# Shaping a nanobody against a Gemmiger acyl carrier protein

The target was an acyl carrier protein from Gemmiger, or possibly one domain of it.

Target sequence: MQYNDLLEILAEQFDCEPDDLTEDTDLTEDLGADELDATELAWNVGEGIGREVPQEDMAACRTVGDVWRYICENTWHTAQGSF

Starting nanobody (VHH): EVQLVESGGGLVQPGGSLRLSCAASGRTSDIYMLGWFRQAPGKGRELVASIPLDNDLTYYPDSVEGRFTISRDNAKRMVYLQMNSLRAEDTAVYYCAALIELAPGTYIIYWGQGTQVTVSS

A model of the two together, with the target as the first chain:
């Protein structure tokens, strides 16, 4: 899952443009995310990285950058465990 | 296939700095992400830095955030890890790693041979 794919997921979910998003964009304060948004985001991220993502993990992410760091770490962990 | 060769390890005092280098060869255009891992004796390999091939959105765990910096030079096929404010707990063998995405959700990692970093008073 590429960073640009994450931006497109967020843009579609929150009805904005990918170009309006930065790594510092706050999911709650800037985009208005709630519990249902965290659940939806967890589903889309999980589909993209090939593993189930708990809602609480996405709810713990404050910014777009936090979501991307989560994706990176869990992609490496998936690769290590897939052996 | 990707081959990775690390260099730059050594002995350093606490608070010191080291810069690790990794030379990549082979099918380097297939790399999705580059990273540095470390492994202390009797412990598992721990990811300490990651950088995607096509952007600069780096990842660091809390244990090294603000002290370690990953970078790359795609023209030279080099990956670097700048380590500052080193502590005894940073003592480990450091591995360069390349992540290849074979299909969505399917990955393979190529590893270097490792380079020893020892932080000792």
């Amino acid at each position: 899952m590429q960073y640009n794919d994450l931006l497109e997921i967020l843009a579609e979910q929150f009805d904005c443009e990918p170009d309006d998003l930065t790594e510092d964009t706050d999911l709650t304060e800037d985009l208005g995310a709630d519990e249902l948004d965290a659940t939806e985001l967890a589903w889309n991220v999980g589909e993209g990285i090939g593993r189930e993502v708990p809602q609480e993990d996405m709810a713990a992410c404050r910014t777009v950058g936090d979501v991307w760091r989560y994706i990176c770490e869990n992609t490496w962990h998936t690769a290590q465990g897939s052996f | 296939e990707v081959q990775l060769v690390e260099s730059g390890g050594g002995l350093v005092q606490p608070g010191g700095s080291l810069r690790l280098s990794c030379a990549a060869s082979g099918r380097t255009s297939d790399i999705y992400m580059l990273g540095w891992f470390r492994q202390a004796p009797g412990k598992g390999r721990e990811l300490v830095a990651s950088i995607p091939l096509d952007n600069d959105l780096t990842y660091y765990p809390d244990s090294v955030e603000g002290r370690f910096t990953i970078s790359r030079d795609n023209a030279k096929r080099m990956v670097y890890l700048q380590m500052n404010s080193l502590r005894a707990e940073d003592t480990a063998v450091y591995y360069c790693a390349a992540l290849i995405e074979l299909a969505p959700g399917t990955y393979i990692i190529y590893w270097g041979q490792g380079t020893q970093v020892t932080v000792s008073s």

The site was a largely helical surface near the target's C-terminus, together with its first few residues. Target Trp76 was initially surrounded by side chains from the binder's framework and all three CDR loops. Numbering runs sequentially along each chain, without an antibody scheme.

Each round altered the incumbent, the best design so far, so changes always denote binder residues. The structures and binding effects, however plausible, were computed and not measured.

## Round 1: G35R

Binder Gly35, in CDR1, only grazed target Trp76. The predicted effect of G35R on binding was strongly negative, and no reliable complex emerged. Arginine was probably too long for the space beside the indole ring.

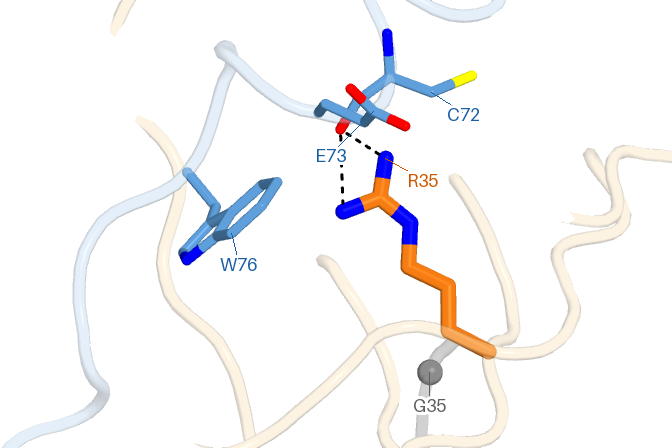
G35R near target Cys72, Glu73 and Trp76, with the old residue gray, the new one orange and the target's residues blue. In every panel, a dashed line is a polar contact in that particular model; the text follows the consensus of the predictions, so the two can differ.

## Round 2: Y59R+Y107T

Binder Tyr59 (CDR2) lay against target Arg69 and hydrogen-bonded to target Glu73, while binder Tyr107 (CDR3) covered target Thr75, Thr78 and Ala79. Y59R+Y107T was a large predicted loss for binding. The binder could not be placed with confidence, perhaps because both aromatic surfaces were gone.

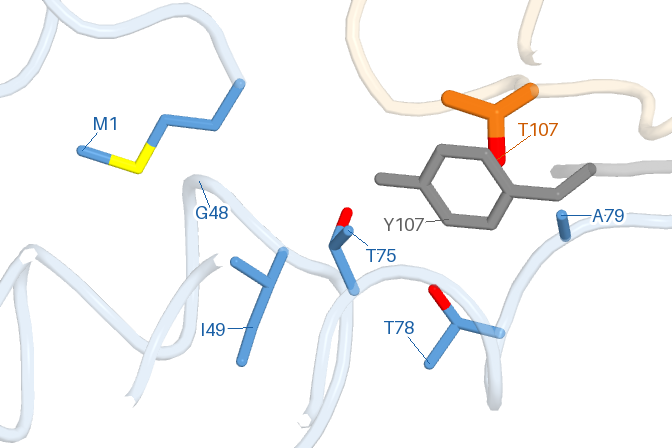
Y107T near target Ile49, Thr75, Thr78 and Ala79.

## Round 3: P52T+Y59R

In CDR2, binder Pro52 rested on target Trp68, and binder Tyr59 on target Arg69 and Glu73. P52T+Y59R appeared to impair modelled binding and gave no dependable structure. Y59R was a suspect, having featured in two losses, but it was never tested alone.

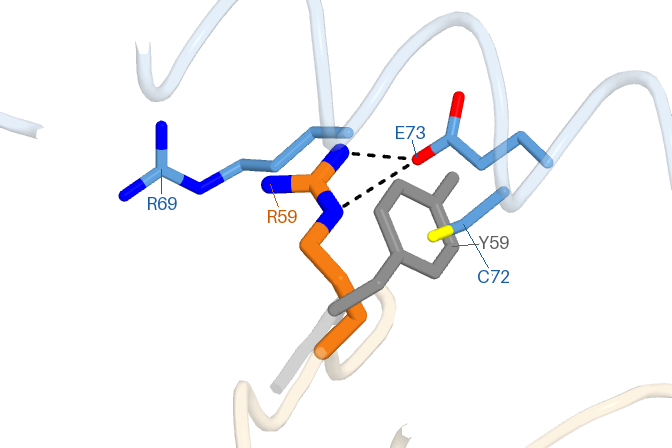
Y59R beside target Arg69, Cys72 and Glu73.

## Round 4: G105E

Binder Gly105, in CDR3, brushed target Ile49, Gly50 and Thr78. Relative to the incumbent, G105E seemed to leave predicted complex formation essentially unaffected. The glutamate leaned on target Gly50, apparently to little benefit, and the starting design remained the incumbent.

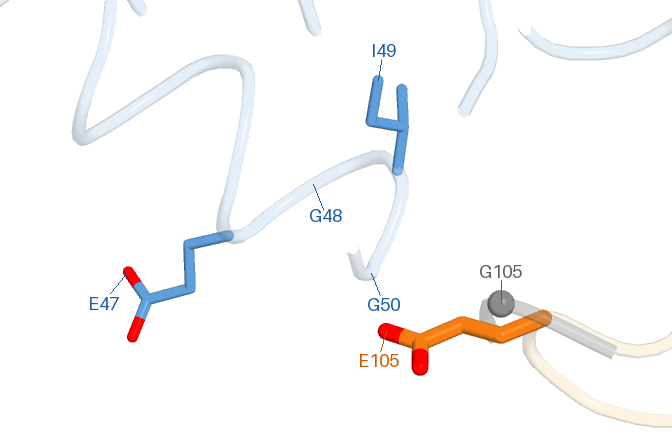
G105E beside target Glu47 through Gly50.

## Round 5: A97L+L99F+I108F

In CDR3, binder Ala97 touched target Trp76, binder Leu99 touched target Thr75 and Trp76, and binder Ile108 had no consistent partner. Benchmarked against the incumbent, the A97L+L99F+I108F variant ranked far lower for predicted binding. Its placement was uncertain, but the added bulk may have crowded target Trp76.

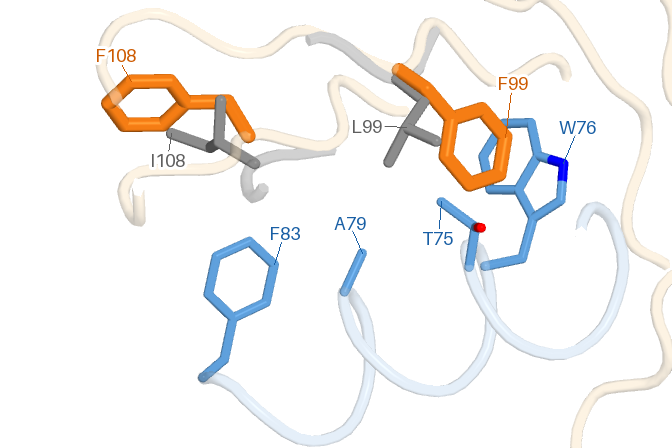
L99F+I108F laid onto the earlier design's pose, near target Thr75, Trp76, Ala79 and Phe83.

## Round 6: L57H

Binder Leu57, in CDR2, sat among target Tyr3, Glu23 and Trp68. The computed effect of L57H on binding was positive, making this the new incumbent. Histidine kept those neighbors and hydrogen-bonded to target Glu23, while its backbone bonded to target Trp68. A polar ring likely suited a patch that was both aromatic and acidic.

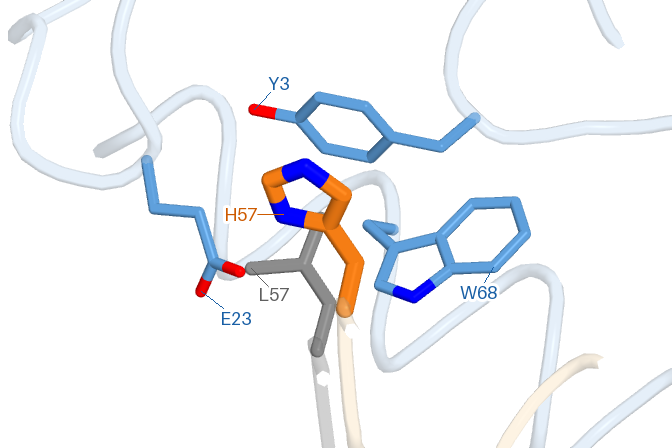
L57H among target Tyr3, Glu23 and Trp68.

## Round 7: D54S

Binder Asp54, in CDR2, made only glancing contact with target Gln2. D54S was a predicted loss for binding and was dropped. Serine touched the same residue just as lightly, so the contacts did not explain the result.

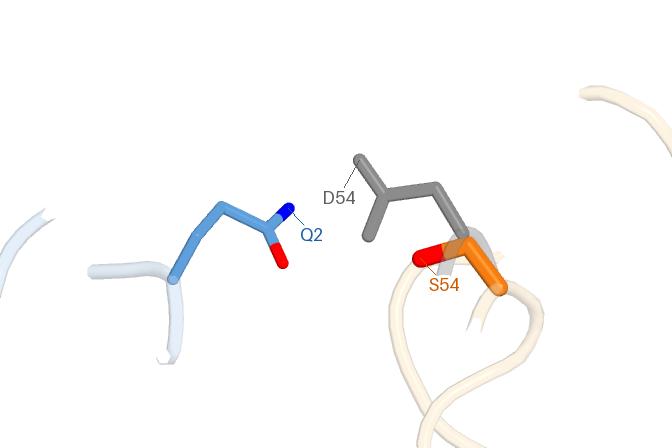
D54S near target Gln2.

## Round 8: Y107K

Binder Tyr107 lay across target Thr75, Thr78 and Ala79. Y107K appeared to impair computed binding and was not kept. Lysine retained target Ala79 and formed hydrogen bonds with the target backbone at Ile49 and Gln80. Elsewhere, the framework reached target Phe83, while binder Ser50 lost its packing against target Trp76. The new bonds apparently could not replace the ring's broad surface.

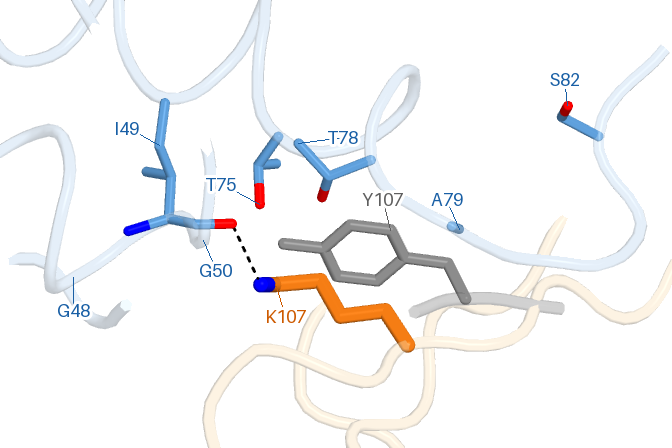
Y107K near target Ile49, Thr75, Thr78 and Ala79.

## Round 9: N55D+H57F+P104R

Binder Asn55 (CDR2) skimmed target Gln2 and Tyr3, binder His57 bonded to target Glu23 and Trp68, and binder Pro104 (CDR3) skimmed target Gly48 through Gly50. Relative to the incumbent, N55D+H57F+P104R was predicted to disfavor complex formation. Binder Arg104 bonded to the backbone of target Glu47, and binder Asp55 stayed peripheral. Phenylalanine preserved the histidine's packing but lost its hydrogen bonds, one possible cause.

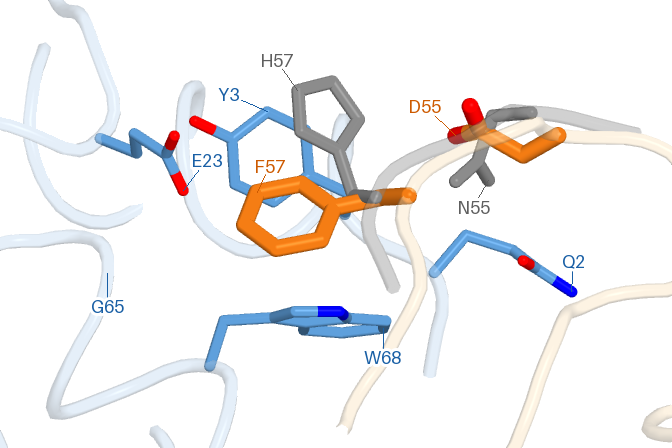
H57F+N55D near target Gln2, Tyr3, Glu23, Gly65 and Trp68.

## Round 10: N55S+H57F+L102I

Binder Asn55 lay at the interface's edge, binder His57 met target Tyr3, Glu23 and Trp68, and binder Leu102 (CDR3) had no lasting contact. The N55S+H57F+L102I variant ranked far below the incumbent for predicted binding. Neither serine nor isoleucine engaged the target, and phenylalanine again packed without hydrogen bonds. That loss may have mattered, though it was not isolated.

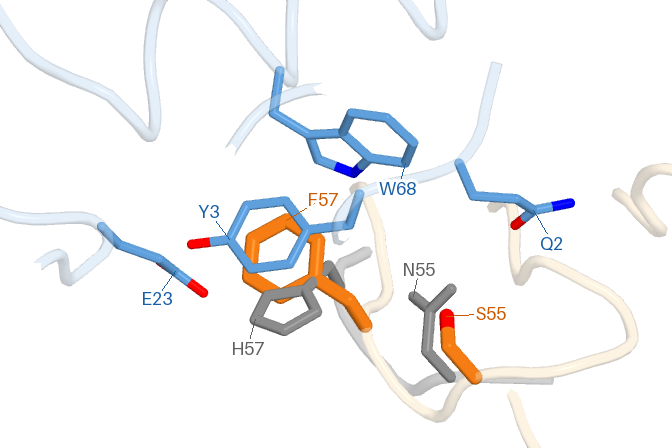
H57F+N55S near target Gln2, Tyr3, Glu23 and Trp68.

## Round 11: G35N

Binder Gly35 still scarcely reached target Trp76. The predicted effect of G35N on binding was positive, and it joined L57H in the incumbent.

Asparagine made no stable target contact itself. However, binder Asp62 and Glu65 gained salt bridges to target Arg69, which also bonded to the backbone of binder Tyr60, while binder Met33 and Leu47 left target Trp76. A modest side chain, unlike arginine, may have nudged the binder into a better seating.

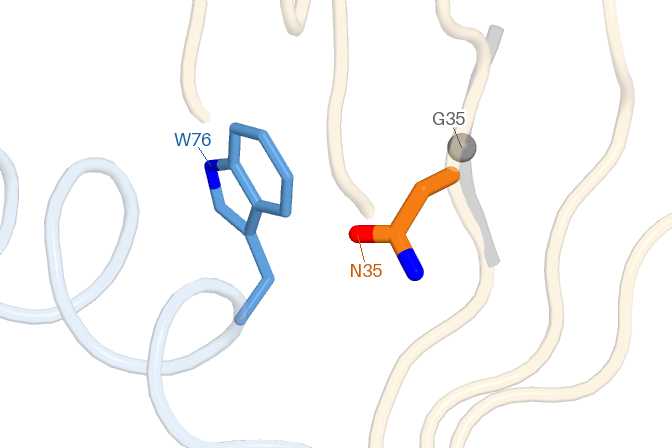
G35N near target Trp76.

## Round 12: Y107H

Binder Tyr107 now rested on target Ile49, Thr75 and Ala79 and bonded to the target backbone at Met1, Gly48 and Gln80. Y107H was a large computed loss for binding and was set aside. No trustworthy pose resulted; the shorter ring may have failed to span these partners in this background.

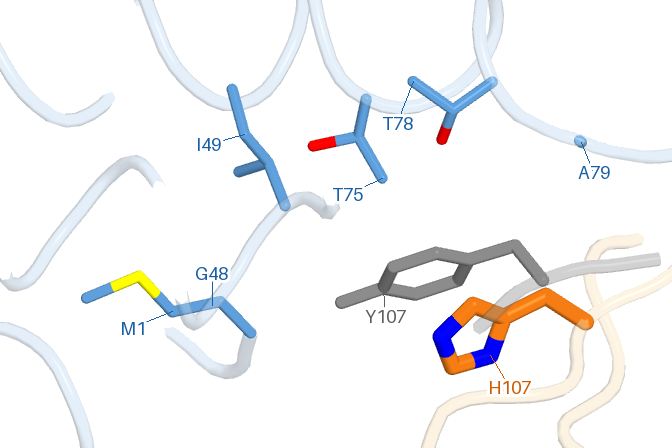
Y107H laid onto the earlier design's pose, near target Met1, Gly48, Ile49, Thr75 and Ala79.

## Round 13: Y32Q+L53Y+Y107H

Binder Tyr32 (CDR1) touched target Met1 and Gln2, binder Leu53 (CDR2) had no regular partner, and binder Tyr107 sat as just described. Y32Q+L53Y+Y107H appeared to improve predicted binding, and all three changes were carried forward.

Binder Gln32 and His107 both bonded to the backbone of target Met1, and histidine kept the former tyrosine's packing. Binder Tyr53 stayed off the target, while binder Gly105 gained a backbone bond to target Glu47. Since Y107H alone had fared badly, one or both companions probably helped accommodate it.

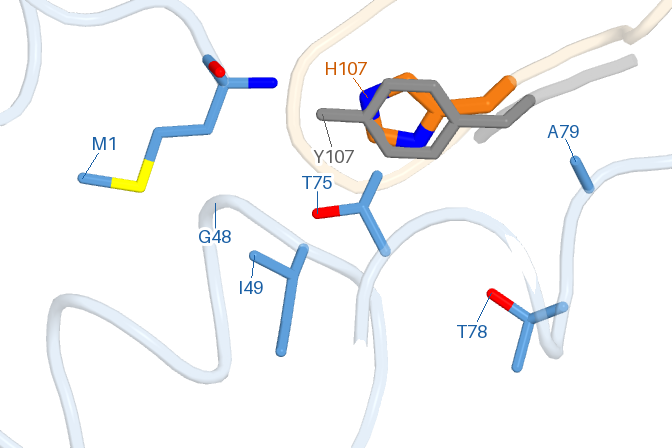
Y107H near target Met1, Gly48, Ile49, Thr75 and Ala79.

## Round 14: Q32Y+H57F+I108T

Binder Gln32 contacted target Met1 and Gln2, binder His57 held target Tyr3, Glu23 and Trp68, and binder Ile108 now touched target Gln80. Relative to the incumbent, Q32Y+H57F+I108T seemed to strongly disfavor modelled complex formation. Tyrosine and threonine bonded to the target backbone, but phenylalanine retained only target Tyr3, and binder Gly105 lost its backbone bonds. Both CDR2 and CDR3 had apparently loosened.

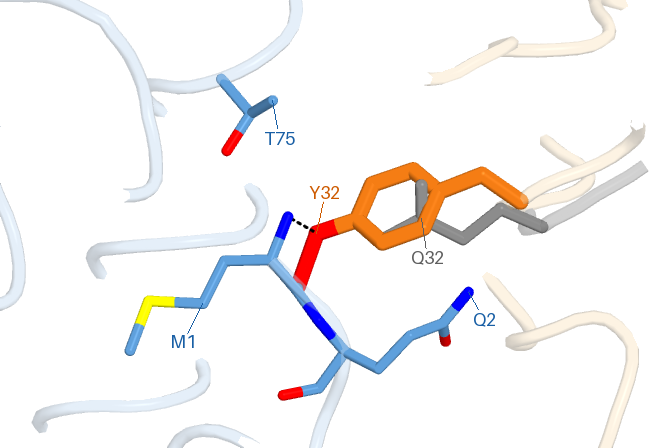
Q32Y near target Met1, Gln2 and Thr75.

## Round 15: H57L+I108V

Binder His57 bonded to target Glu23 and Trp68, and binder Ile108 leaned on target Gln80. Benchmarked against the incumbent, the H57L+I108V variant ranked far lower for computed binding. Both replacements kept their packing partners, but the hydrogen bonds at binder position 57 vanished. Given round 6, that was the likelier cause.

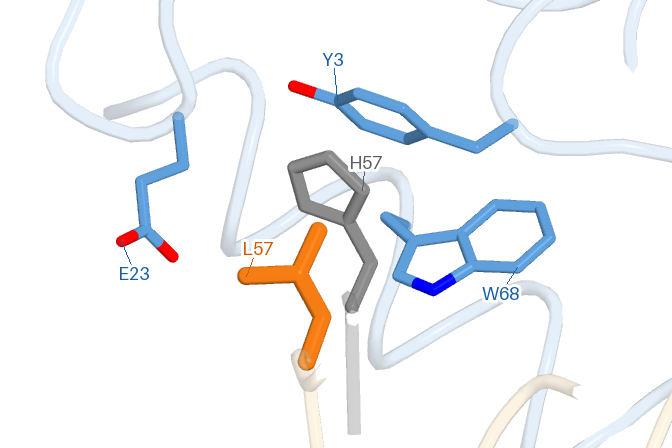
H57L among target Tyr3, Glu23 and Trp68.

## Round 16: Q32G+L34Y

In CDR1, binder Gln32 touched target Gln2 and bonded to the backbone of target Met1, while binder Leu34 had no persistent contact. The predicted effect of Q32G+L34Y on binding was positive, and the pair entered the incumbent.

Glycine merely brushed target Gln2 and tyrosine found no target partner, yet binder Met33 settled against target Cys72, and binder Leu99 against target Thr75. The benefit was probably indirect, and neither change could be credited alone.

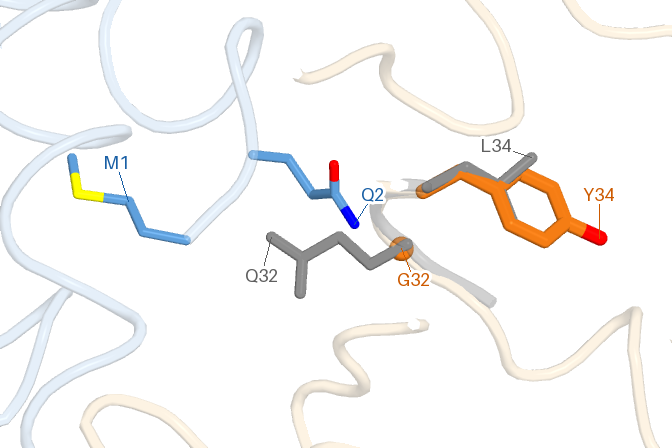
Q32G+L34Y with target Met1 and Gln2.

## Round 17: G105R

The backbone of binder Gly105 bonded to that of target Glu47 and Gly48. G105R was a predicted loss for binding and was discarded. Arginine touched target Gly50 and formed a salt bridge with target Glu47, but the backbone bonds disappeared. Glycine's flexibility may have permitted that close pairing, which had not yet formed when G105E came out neutral.

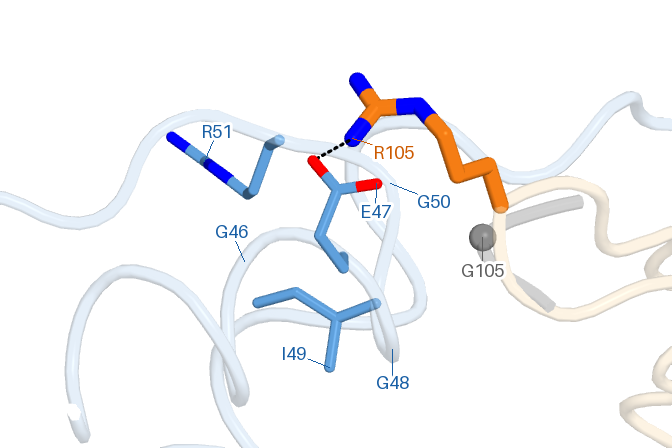
G105R beside target Gly46 through Arg51.

## The final design and what the target wanted

The best design came from round 16. It carried Y32G+L34Y+G35N+L53Y+L57H+Y107H, ranked far above the start for predicted binding, and had a confidently modelled interface.

Final sequence: EVQLVESGGGLVQPGGSLRLSCAASGRTSDIGMYNWFRQAPGKGRELVASIPYDNDHTYYPDSVEGRFTISRDNAKRMVYLQMNSLRAEDTAVYYCAALIELAPGTHIIYWGQGTQVTVSS

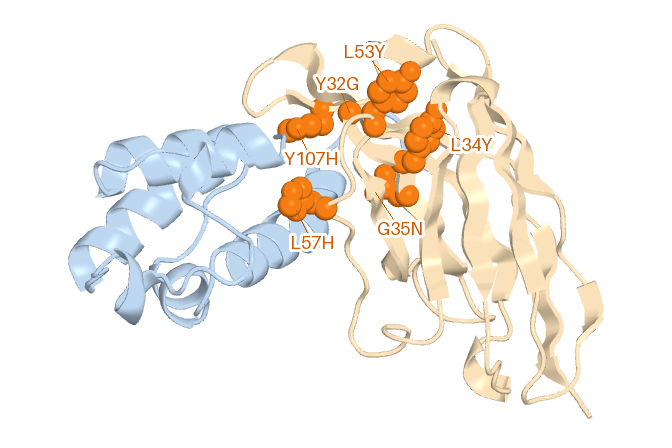
The final complex, with the target pale blue, the binder pale orange and side chains that differ from the start as orange spheres.

The predictions most clearly favored histidine at binder position 57, a ring able to pack with target Tyr3 and Trp68 while bonding to target Glu23. The favored interface also placed aromatic binder Tyr59 against target Arg69 and Glu73, and acidic binder Asp62 and Glu65 beside that arginine. Binder Phe37 met target Trp76, and binder Tyr95 and Trp111 met target Phe83, although these framework residues were never varied.

In the binder's CDR3, the predictions favored glycine at 105 for backbone pairing and a ring at 107, with histidine succeeding only alongside other changes. In its CDR1, they favored asparagine at 35 and the Gly32 and Tyr34 pair, seemingly through indirect effects.

They disfavored bulky additions around target Trp76, designs with a nonpolar replacement for binder His57, and trading backbone hydrogen bonds for a salt bridge to target Glu47.